Client: My target is a SnoaL-like domain-containing protein from Pseudomonadota, and my binder is an antibody Fv.

Target: MTDSNPRHALYELACRYAQAVDRRDWPRLTALFTPDANLAGPGFRFDDRDAIVAGMRVIERYEATQHHVHNQLVTLDGGEADVETYGVACHVYVRDGVKRKLDWGLRYRDRCVFDSGTWRFAARTLHVDWAQDLPLEG

Starting design: VH: QVQLQESGAGLVKPSETLSLTCGVAGGSDMSDEWSWIRQPPGKGLEWIGEISKGELRPYNPSLKSRVTISVDTSKSQFSLKLSSVTAADTAVYYCARVLDEDPPGGSFEYWGQGTLVTVSS VL: DIQMTQSPSILSASVGDRVTITCRASQSFSNFIAWYQQKPGKAPTLVIYDTTKLKSGVPSRFSGTESGTEFTLTISSLQPDDFATYYCQQENIFASTFGQGTKLEIK

Computed backbone of the complex, before any changes:
Amino acid sequence: MTDSNPRHALYELACRYAQAVDRRDWPRLTALFTPDANLAGPGFRFDDRDAIVAGMRVIERYEATQHHVHNQLVTLDGGEADVETYGVACHVYVRDGVKRKLDWGLRYRDRCVFDSGTWRFAARTLHVDWAQDLPLEG
Amino acid sequence: QVQLQESGAGLVKPSETLSLTCGVAGGSDMSDEWSWIRQPPGKGLEWIGEISKGELRPYNPSLKSRVTISVDTSKSQFSLKLSSVTAADTAVYYCARVLDEDPPGGSFEYWGQGTLVTVSS
Amino acid sequence: DIQMTQSPSILSASVGDRVTITCRASQSFSNFIAWYQQKPGKAPTLVIYDTTKLKSGVPSRFSGTESGTEFTLTISSLQPDDFATYYCQQENIFASTFGQGTKLEIK
Repeated sequence: MTDSNPRHALYELACRYAQAVDRRDWPRLTALFTPDANLAGPGFRFDDRDAIVAGMRVIERYEATQHHVHNQLVTLDGGEADVETYGVACHVYVRDGVKRKLDWGLRYRDRCVFDSGTWRFAARTLHVDWAQDLPLEG
Repeated sequence: QVQLQESGAGLVKPSETLSLTCGVAGGSDMSDEWSWIRQPPGKGLEWIGEISKGELRPYNPSLKSRVTISVDTSKSQFSLKLSSVTAADTAVYYCARVLDEDPPGGSFEYWGQGTLVTVSS
Repeated sequence: DIQMTQSPSILSASVGDRVTITCRASQSFSNFIAWYQQKPGKAPTLVIYDTTKLKSGVPSRFSGTESGTEFTLTISSLQPDDFATYYCQQENIFASTFGQGTKLEIK
């Protein structure tokens, strides 16, 4: 069907990544990447889909996470897209009996490909612009 | 107390694979978090990568996908392989155990004594 | 890339001095800062973890503090055993980064 706007579909791809990670739904996260995809960030890199999903399991150390998907810019080129997505990743944990929240202000820079009727990440780069770690009341 | 001991060949030829093993003693569970760190002679410390419960964790991108870290629970060992080495990979290599504390910070509580690996023709 | 910049690179001091070593992160990802002491020919040993907590067996003259992206290791009254190289380390969620080191040597 042609009523799927590529920009809307790419926004939803970013949202599906956030949901999969936050729910620890690793099979759904796997489905969002091409087999040879890479994921990179400050001081780290994963070089294929299996490594990406295995590595993302580090967030299981946190009691809860929320990945917020905000403004996005898309450049389309046929079956490929360059996507920049702004967001915040929130990580809740306990230290010395105190609940804390570690927040990363993020920009994702993605290369996405249209594959088998859906958009997938071929490359995702995480840029952390700032971080804050504060007590979480309540 | 946890004791860590690195072992492997101390001399590796360029373009070959550096291979090291860390033996773990002192009752530590192999499902703990483990790391490799290296130090070129006269230089500072460089983190290589980490492994937990046999699952590969992220690695230092300066090493580009040349790093493989694995665990063998039947031998109480974990290992490092670094492919396609050059003289720049000459260093003392340390294995370390990540501090078992809650929060999720990654400090290195126990270190092996280190082993020098020289990459030379 | 994450960089941890230590200052000074070399610190000359006398026994009894109060010394301060500073570590600045190019970006702060968390408040999980560790400090390590390394003597020549030996593996590093953990001194401070979680920014301010002393590792068991470390003398109370060692302390760690933070302000924004700047972290400090202080030795309140330097002893002969404290001459060594010190490294700071920050972990983000996925990766660890060390400072380049500060050599603390006798004046």

What is the site like?

Consultant: It combines a hydrophobic patch, including Phe44, Phe46, Val58 and Trp104, with charged residues such as Arg57, Arg61, Arg95 and Asp96. Every structure and outcome here is a computed prediction, not a laboratory measurement. Antibody residues are marked HC or LC for heavy or light chain, and unmarked residues are the target's. Numbering is sequential along each chain.

Client: The first round changes LC Phe29 to Tyr. What happens?

Consultant: It ranks about level, so the parent sequence stays. Tyrosine keeps the packing on Pro42 and Val128 and the backbone hydrogen bond to Trp104, but stops packing against that tryptophan. Its added hydroxyl finds no evident partner.

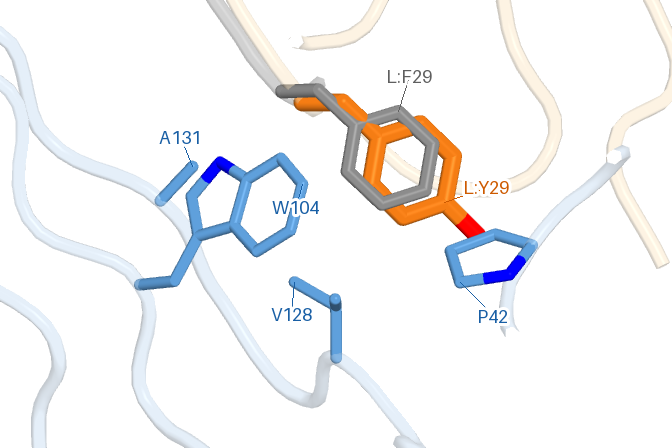
LC Phe29 to Tyr, with the old side chain gray, the new one orange, and target Pro42, Trp104 and Val128 blue. The close-ups each come from a single predicted structure, whose polar contacts are dashed; the text counts only contacts that most of the models share.

Client: And HC Pro103 to Asp?

Consultant: The calculation has no real preference, and proline stays. In CDR-H3 it rests on Tyr93 and Arg95, whereas aspartate only grazes Val94 and forms no salt bridge. A new backbone hydrogen bond from HC Pro104 to Arg61 may offset the loss.

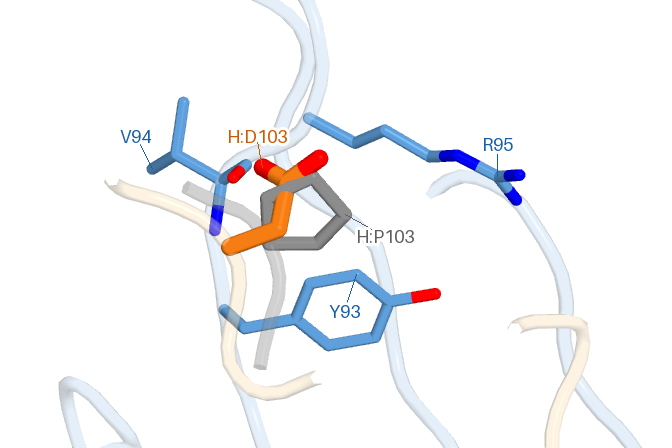
HC Pro103 to Asp, beside target Tyr93, Val94 and Arg95.

Client: What about HC Leu56 to Ile with LC Phe29 to Leu?

Consultant: That pair ranks higher and becomes the parent sequence. LC Leu29 preserves the contacts with Pro42, Trp104 and Val128, so an aromatic ring seems unnecessary there. Either residue at HC 56 just brushes Ala54 and Gly55. LC Ala95 gains packing on Gly43, while HC Pro103 and LC Ser30 lose theirs, so the contacts don't clearly explain the gain.

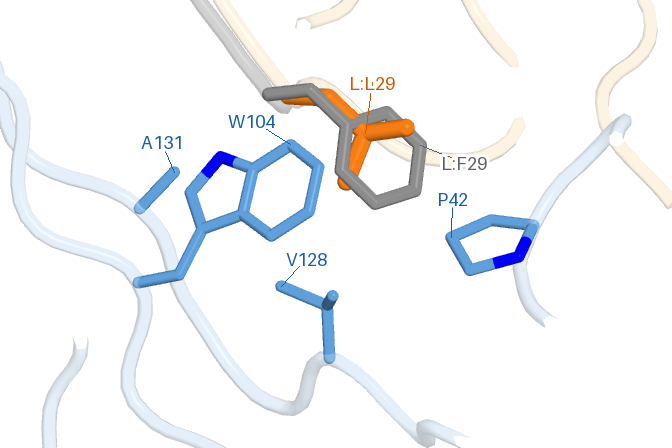
LC Phe29 to Leu, with target Pro42, Trp104 and Val128.

Client: Next come LC Lys53 to Asn and LC Asn92 to Trp.

Consultant: They are strongly disfavored and are dropped. LC Asn53 gives up the salt bridge to Asp96. In CDR-L3, tryptophan adds packing on Pro42 and Phe44 but forfeits a hydrogen bond to the Pro42 backbone. The added bulk apparently cannot repay the lost polar contacts, though either replacement could be responsible.

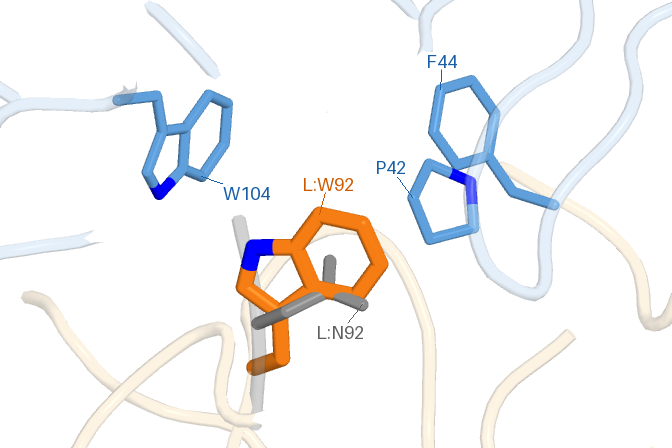
LC Asn92 to Trp, among target Pro42, Phe44 and Trp104.

Client: How do LC Leu29 to Val and LC Ile93 to Trp fare?

Consultant: They rank far lower, leaving the parent sequence unchanged. LC Ile93 nestles among Tyr62, His91, Leu102 and Trp104; tryptophan, probably too large for that space, lies against Val58 instead. Valine loses Pro42 and the backbone hydrogen bond to Trp104. The antibody shifts, and the salt bridges from HC Glu33 and HC Glu50 to Arg61 break.

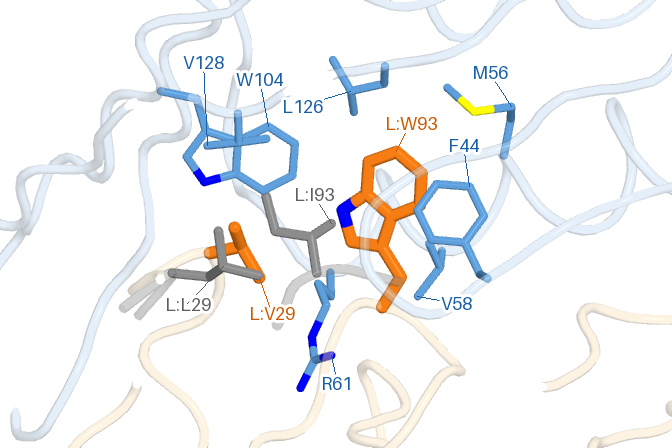
LC Ile93 to Trp and LC Leu29 to Val, with target Val58, Arg61, Trp104 and Val128.

Client: And LC Leu29 to Ile with LC Phe94 to Thr?

Consultant: The calculation heavily disfavors this round, so neither is kept. Isoleucine retains leucine's contacts, which points suspicion at threonine. LC Phe94 spans Phe44, Met56, Val58 and Trp104, while the small, polar threonine reaches only Phe46. The pose moves, and HC Glu55 loses its salt bridge to Arg57.

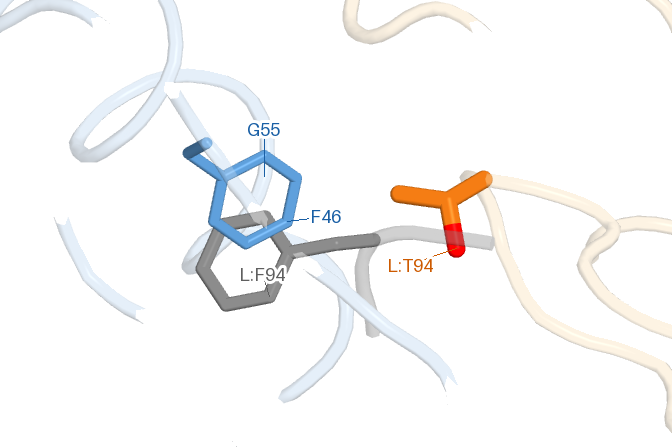
LC Phe94 to Thr near target Phe46 and Gly55, with the old binder laid onto the new pose.

Client: What of HC Arg57 to Ile plus LC Phe94 to Val?

Consultant: That design ranks lower and is set aside. Valine holds Phe44 and Val58 but misses Met56 and Trp104, suggesting that this patch needs size as well as hydrophobicity. HC Arg57 lies against the target's Arg57 and Val58, whereas isoleucine merely skims Phe46, so both replacements remove packing.

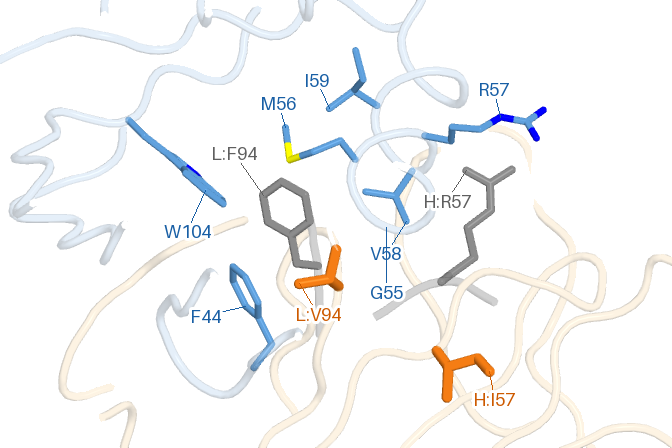
LC Phe94 to Val and HC Arg57 to Ile, with target Phe44, Met56, Arg57, Val58 and Trp104.

Client: Now HC Pro103 to Lys, LC Ala95 to Ser and LC Ser96 to Ala.

Consultant: The calculation favors these, and all three carry forward. Where LC Ala95 simply touches Gly43, serine hydrogen-bonds to its backbone. Lysine packs against Tyr93, which proline hardly reaches in the parent sequence. LC 96 has no lasting contact either way. The new hydrogen bond plausibly helps, but its effect isn't isolated.

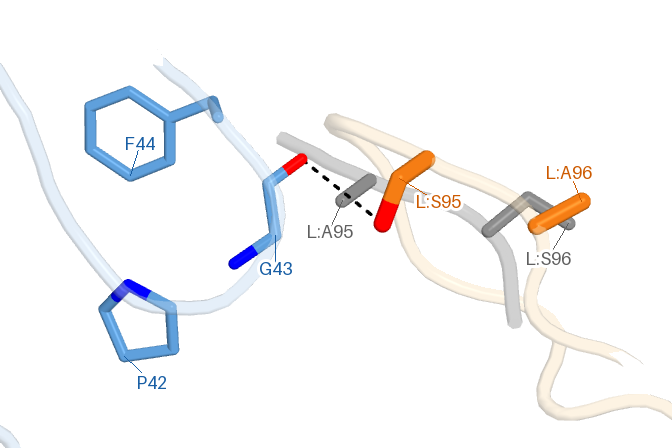
LC Ala95 to Ser and LC Ser96 to Ala, near target Pro42, Gly43 and Phe44.

Client: What does LC Thr51 to Val do alone?

Consultant: It ranks higher and joins the parent sequence. This CDR-L2 threonine scarcely meets Arg95, and valine makes no stable target contact, so the benefit is probably indirect. Swapping a hydroxyl for a methyl may adjust nearby loops: HC Asp102 gains a backbone hydrogen bond to Arg95 and HC Pro58 regains Phe46, although some packing elsewhere disappears.

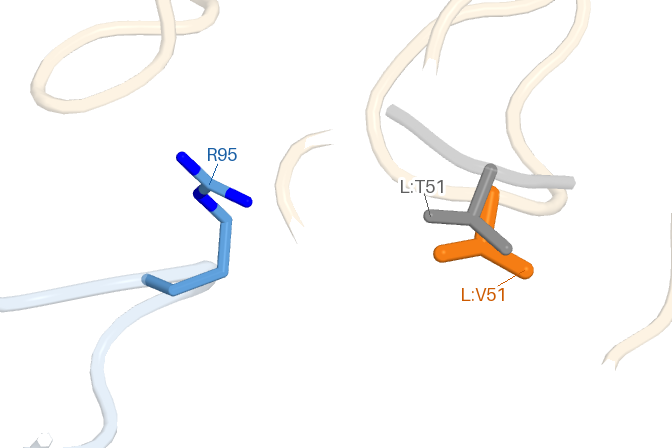
LC Thr51 to Val, near target Arg95.

Client: Then HC Glu55 to Gly, HC Pro104 to Ala and LC Lys53 to Asn?

Consultant: Together they rank much lower and are discarded. Glycine removes the salt bridge to Arg57, and asparagine the one to Asp96. Alanine keeps Tyr93 but loses proline's contacts with Arg61 and Tyr62. With losses in three loops, the blame can't be divided.

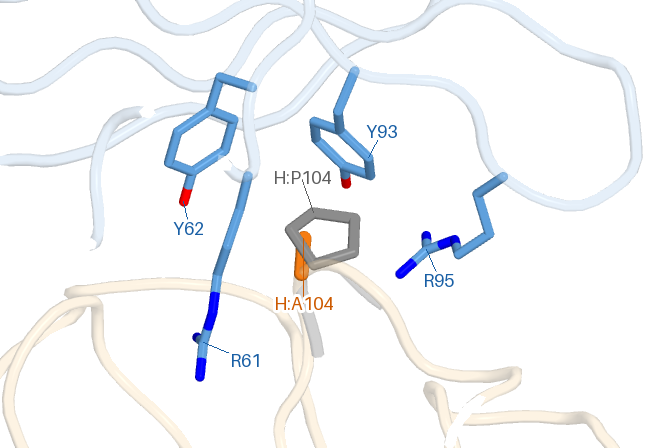
HC Pro104 to Ala, with target Arg61, Tyr62 and Tyr93.

Client: Suppose HC Pro104 to Ala comes with HC Gly106 to Ile and LC Asn31 to Arg.

Consultant: This combination is disfavored, so the parent sequence stands. Isoleucine gains packing on Arg61 and arginine reaches Asp133, but alanine lets go of Arg61, Tyr62 and Tyr93. HC Asp102 and HC Lys103 also lose backbone hydrogen bonds to Arg95, as in the previous round. Proline's rigid ring may be shaping CDR-H3.

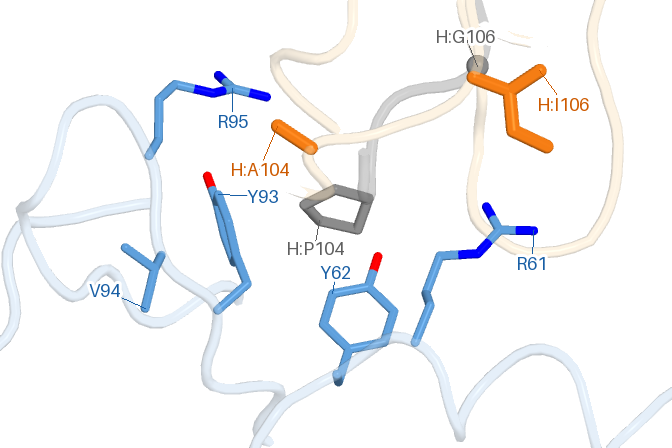
HC Pro104 to Ala and HC Gly106 to Ile, with target Arg61, Tyr62, Tyr93 and Arg95.

Client: And LC Asn31 to Arg with HC Pro58 to Leu?

Consultant: The pair is favored, giving a new parent sequence. Leucine keeps proline's contacts with Phe46 and Gly55 and extends to Val58, covering more of the hydrophobic patch. LC Asn31 has no steady partner, while arginine lies against Asp133, despite the like charge of nearby Arg100. HC Ser52 also gains a hydrogen bond to Arg61, which HC Pro104 releases. Either replacement may contribute.

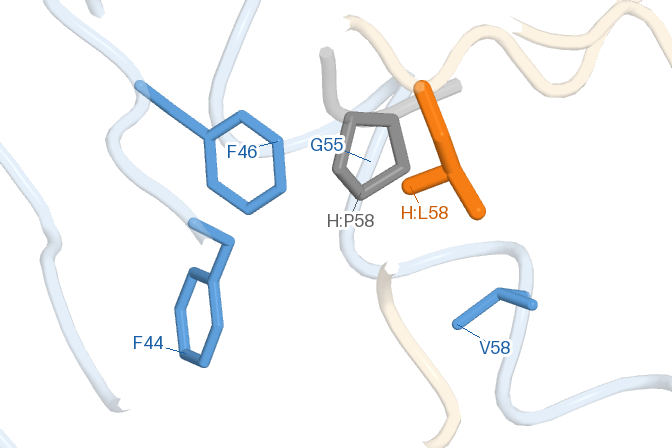
HC Pro58 to Leu, beside target Phe46, Gly55 and Val58.

Client: How about HC Glu33 to Gln, HC Gly105 to Glu and LC Phe32 to Tyr?

Consultant: They rank lower, and none is retained. HC Glu105 adds hydrogen bonds to Tyr62 and Arg95, and LC Tyr32 to Tyr93 and Arg100, though it leaves Leu102. Neutral glutamine, however, loses the salt bridge to Arg61, and the one from HC Glu55 to Arg57 also goes. Those charge pairs may matter more than the added hydrogen bonds.

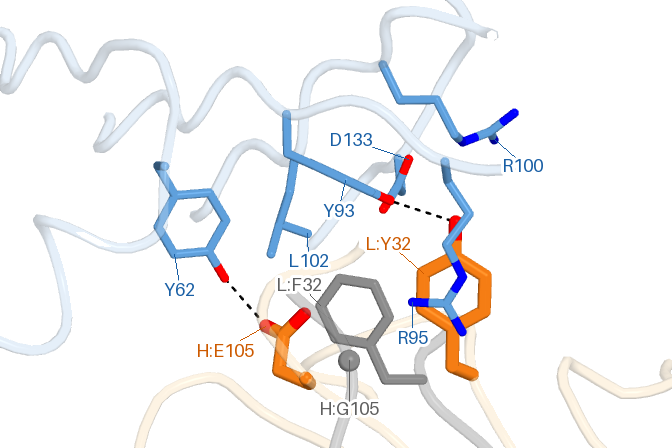
LC Phe32 to Tyr and HC Gly105 to Glu, with target Tyr62, Tyr93, Arg95 and Arg100.

Client: What follows from HC Pro104 to Tyr, LC Gln27 to Trp and LC Ser30 to Ile?

Consultant: The ranking falls sharply, and the parent sequence is kept. Tyrosine retains Tyr62 and Tyr93 and adds Arg61. Tryptophan trades a hydrogen bond to the Val128 backbone for packing on Pro42, Trp104 and Val128, while isoleucine loses serine's faint touch on Leu102. Hydrogen bonds from HC Ser52 to Arg61 and HC Asp102 to Arg95 vanish too. Those polar losses may matter, but the contacts don't fully explain so large a fall.

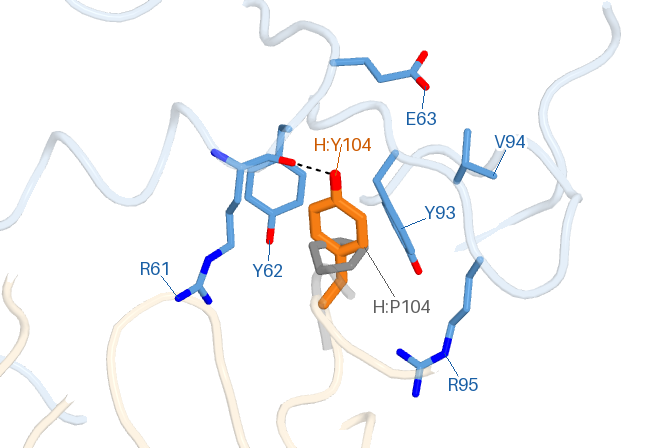
HC Pro104 to Tyr, among target Arg61, Tyr62, Tyr93 and Arg95.

Client: And LC Arg31 to Ser by itself?

Consultant: The calculation disfavors it, so arginine stays. Serine removes the like-charge approach to Arg100 but hardly reaches Asp133, and HC Lys64 loses its salt bridge to Asp47. Arginine's reach seems worth the possible repulsion.

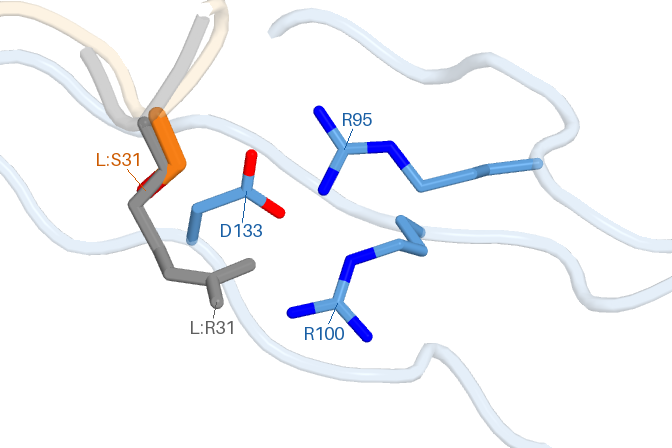
LC Arg31 to Ser, with target Arg95, Arg100 and Asp133.

Client: Which design is best overall?

Consultant: The one from round twelve, which ranks far above the start and has a confidently predicted interface. It carries HC Ile56, HC Leu58, HC Lys103, LC Leu29, LC Arg31, LC Val51, LC Ser95 and LC Ala96.

Final design: VH: QVQLQESGAGLVKPSETLSLTCGVAGGSDMSDEWSWIRQPPGKGLEWIGEISKGEIRLYNPSLKSRVTISVDTSKSQFSLKLSSVTAADTAVYYCARVLDEDKPGGSFEYWGQGTLVTVSS VL: DIQMTQSPSILSASVGDRVTITCRASQSLSRFIAWYQQKPGKAPTLVIYDVTKLKSGVPSRFSGTESGTEFTLTISSLQPDDFATYYCQQENIFSATFGQGTKLEIK

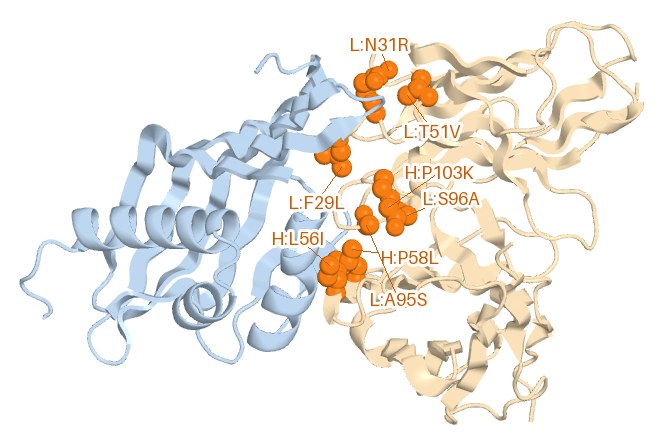
The final complex, with the target pale blue, the binder pale orange and the changed side chains as orange spheres.

Client: So what does this target want from a binder?

Consultant: The predictions favor a well-fitted hydrophobic center: LC Phe94 across Phe44, Met56 and Trp104, LC Ile93 beside Tyr62 and Leu102, and leucines at LC 29 and HC 58. Around it they favor complementary charges, with HC Glu33 and HC Glu50 on Arg61, HC Glu55 on Arg57, HC Asp102 and LC Asp50 on Arg95, and LC Lys53 on Asp96. They also prefer arginine to serine at LC 31 and valine to threonine at LC 51, and the higher-ranked designs all keep HC Pro104.

Avoid shrinking LC Phe94, removing salt bridges, or putting tryptophan at LC 27, LC 92 or LC 93, bearing in mind that these warnings come from combined replacements. Extra packing does not reliably raise the predicted rank when polar contacts are lost along the way.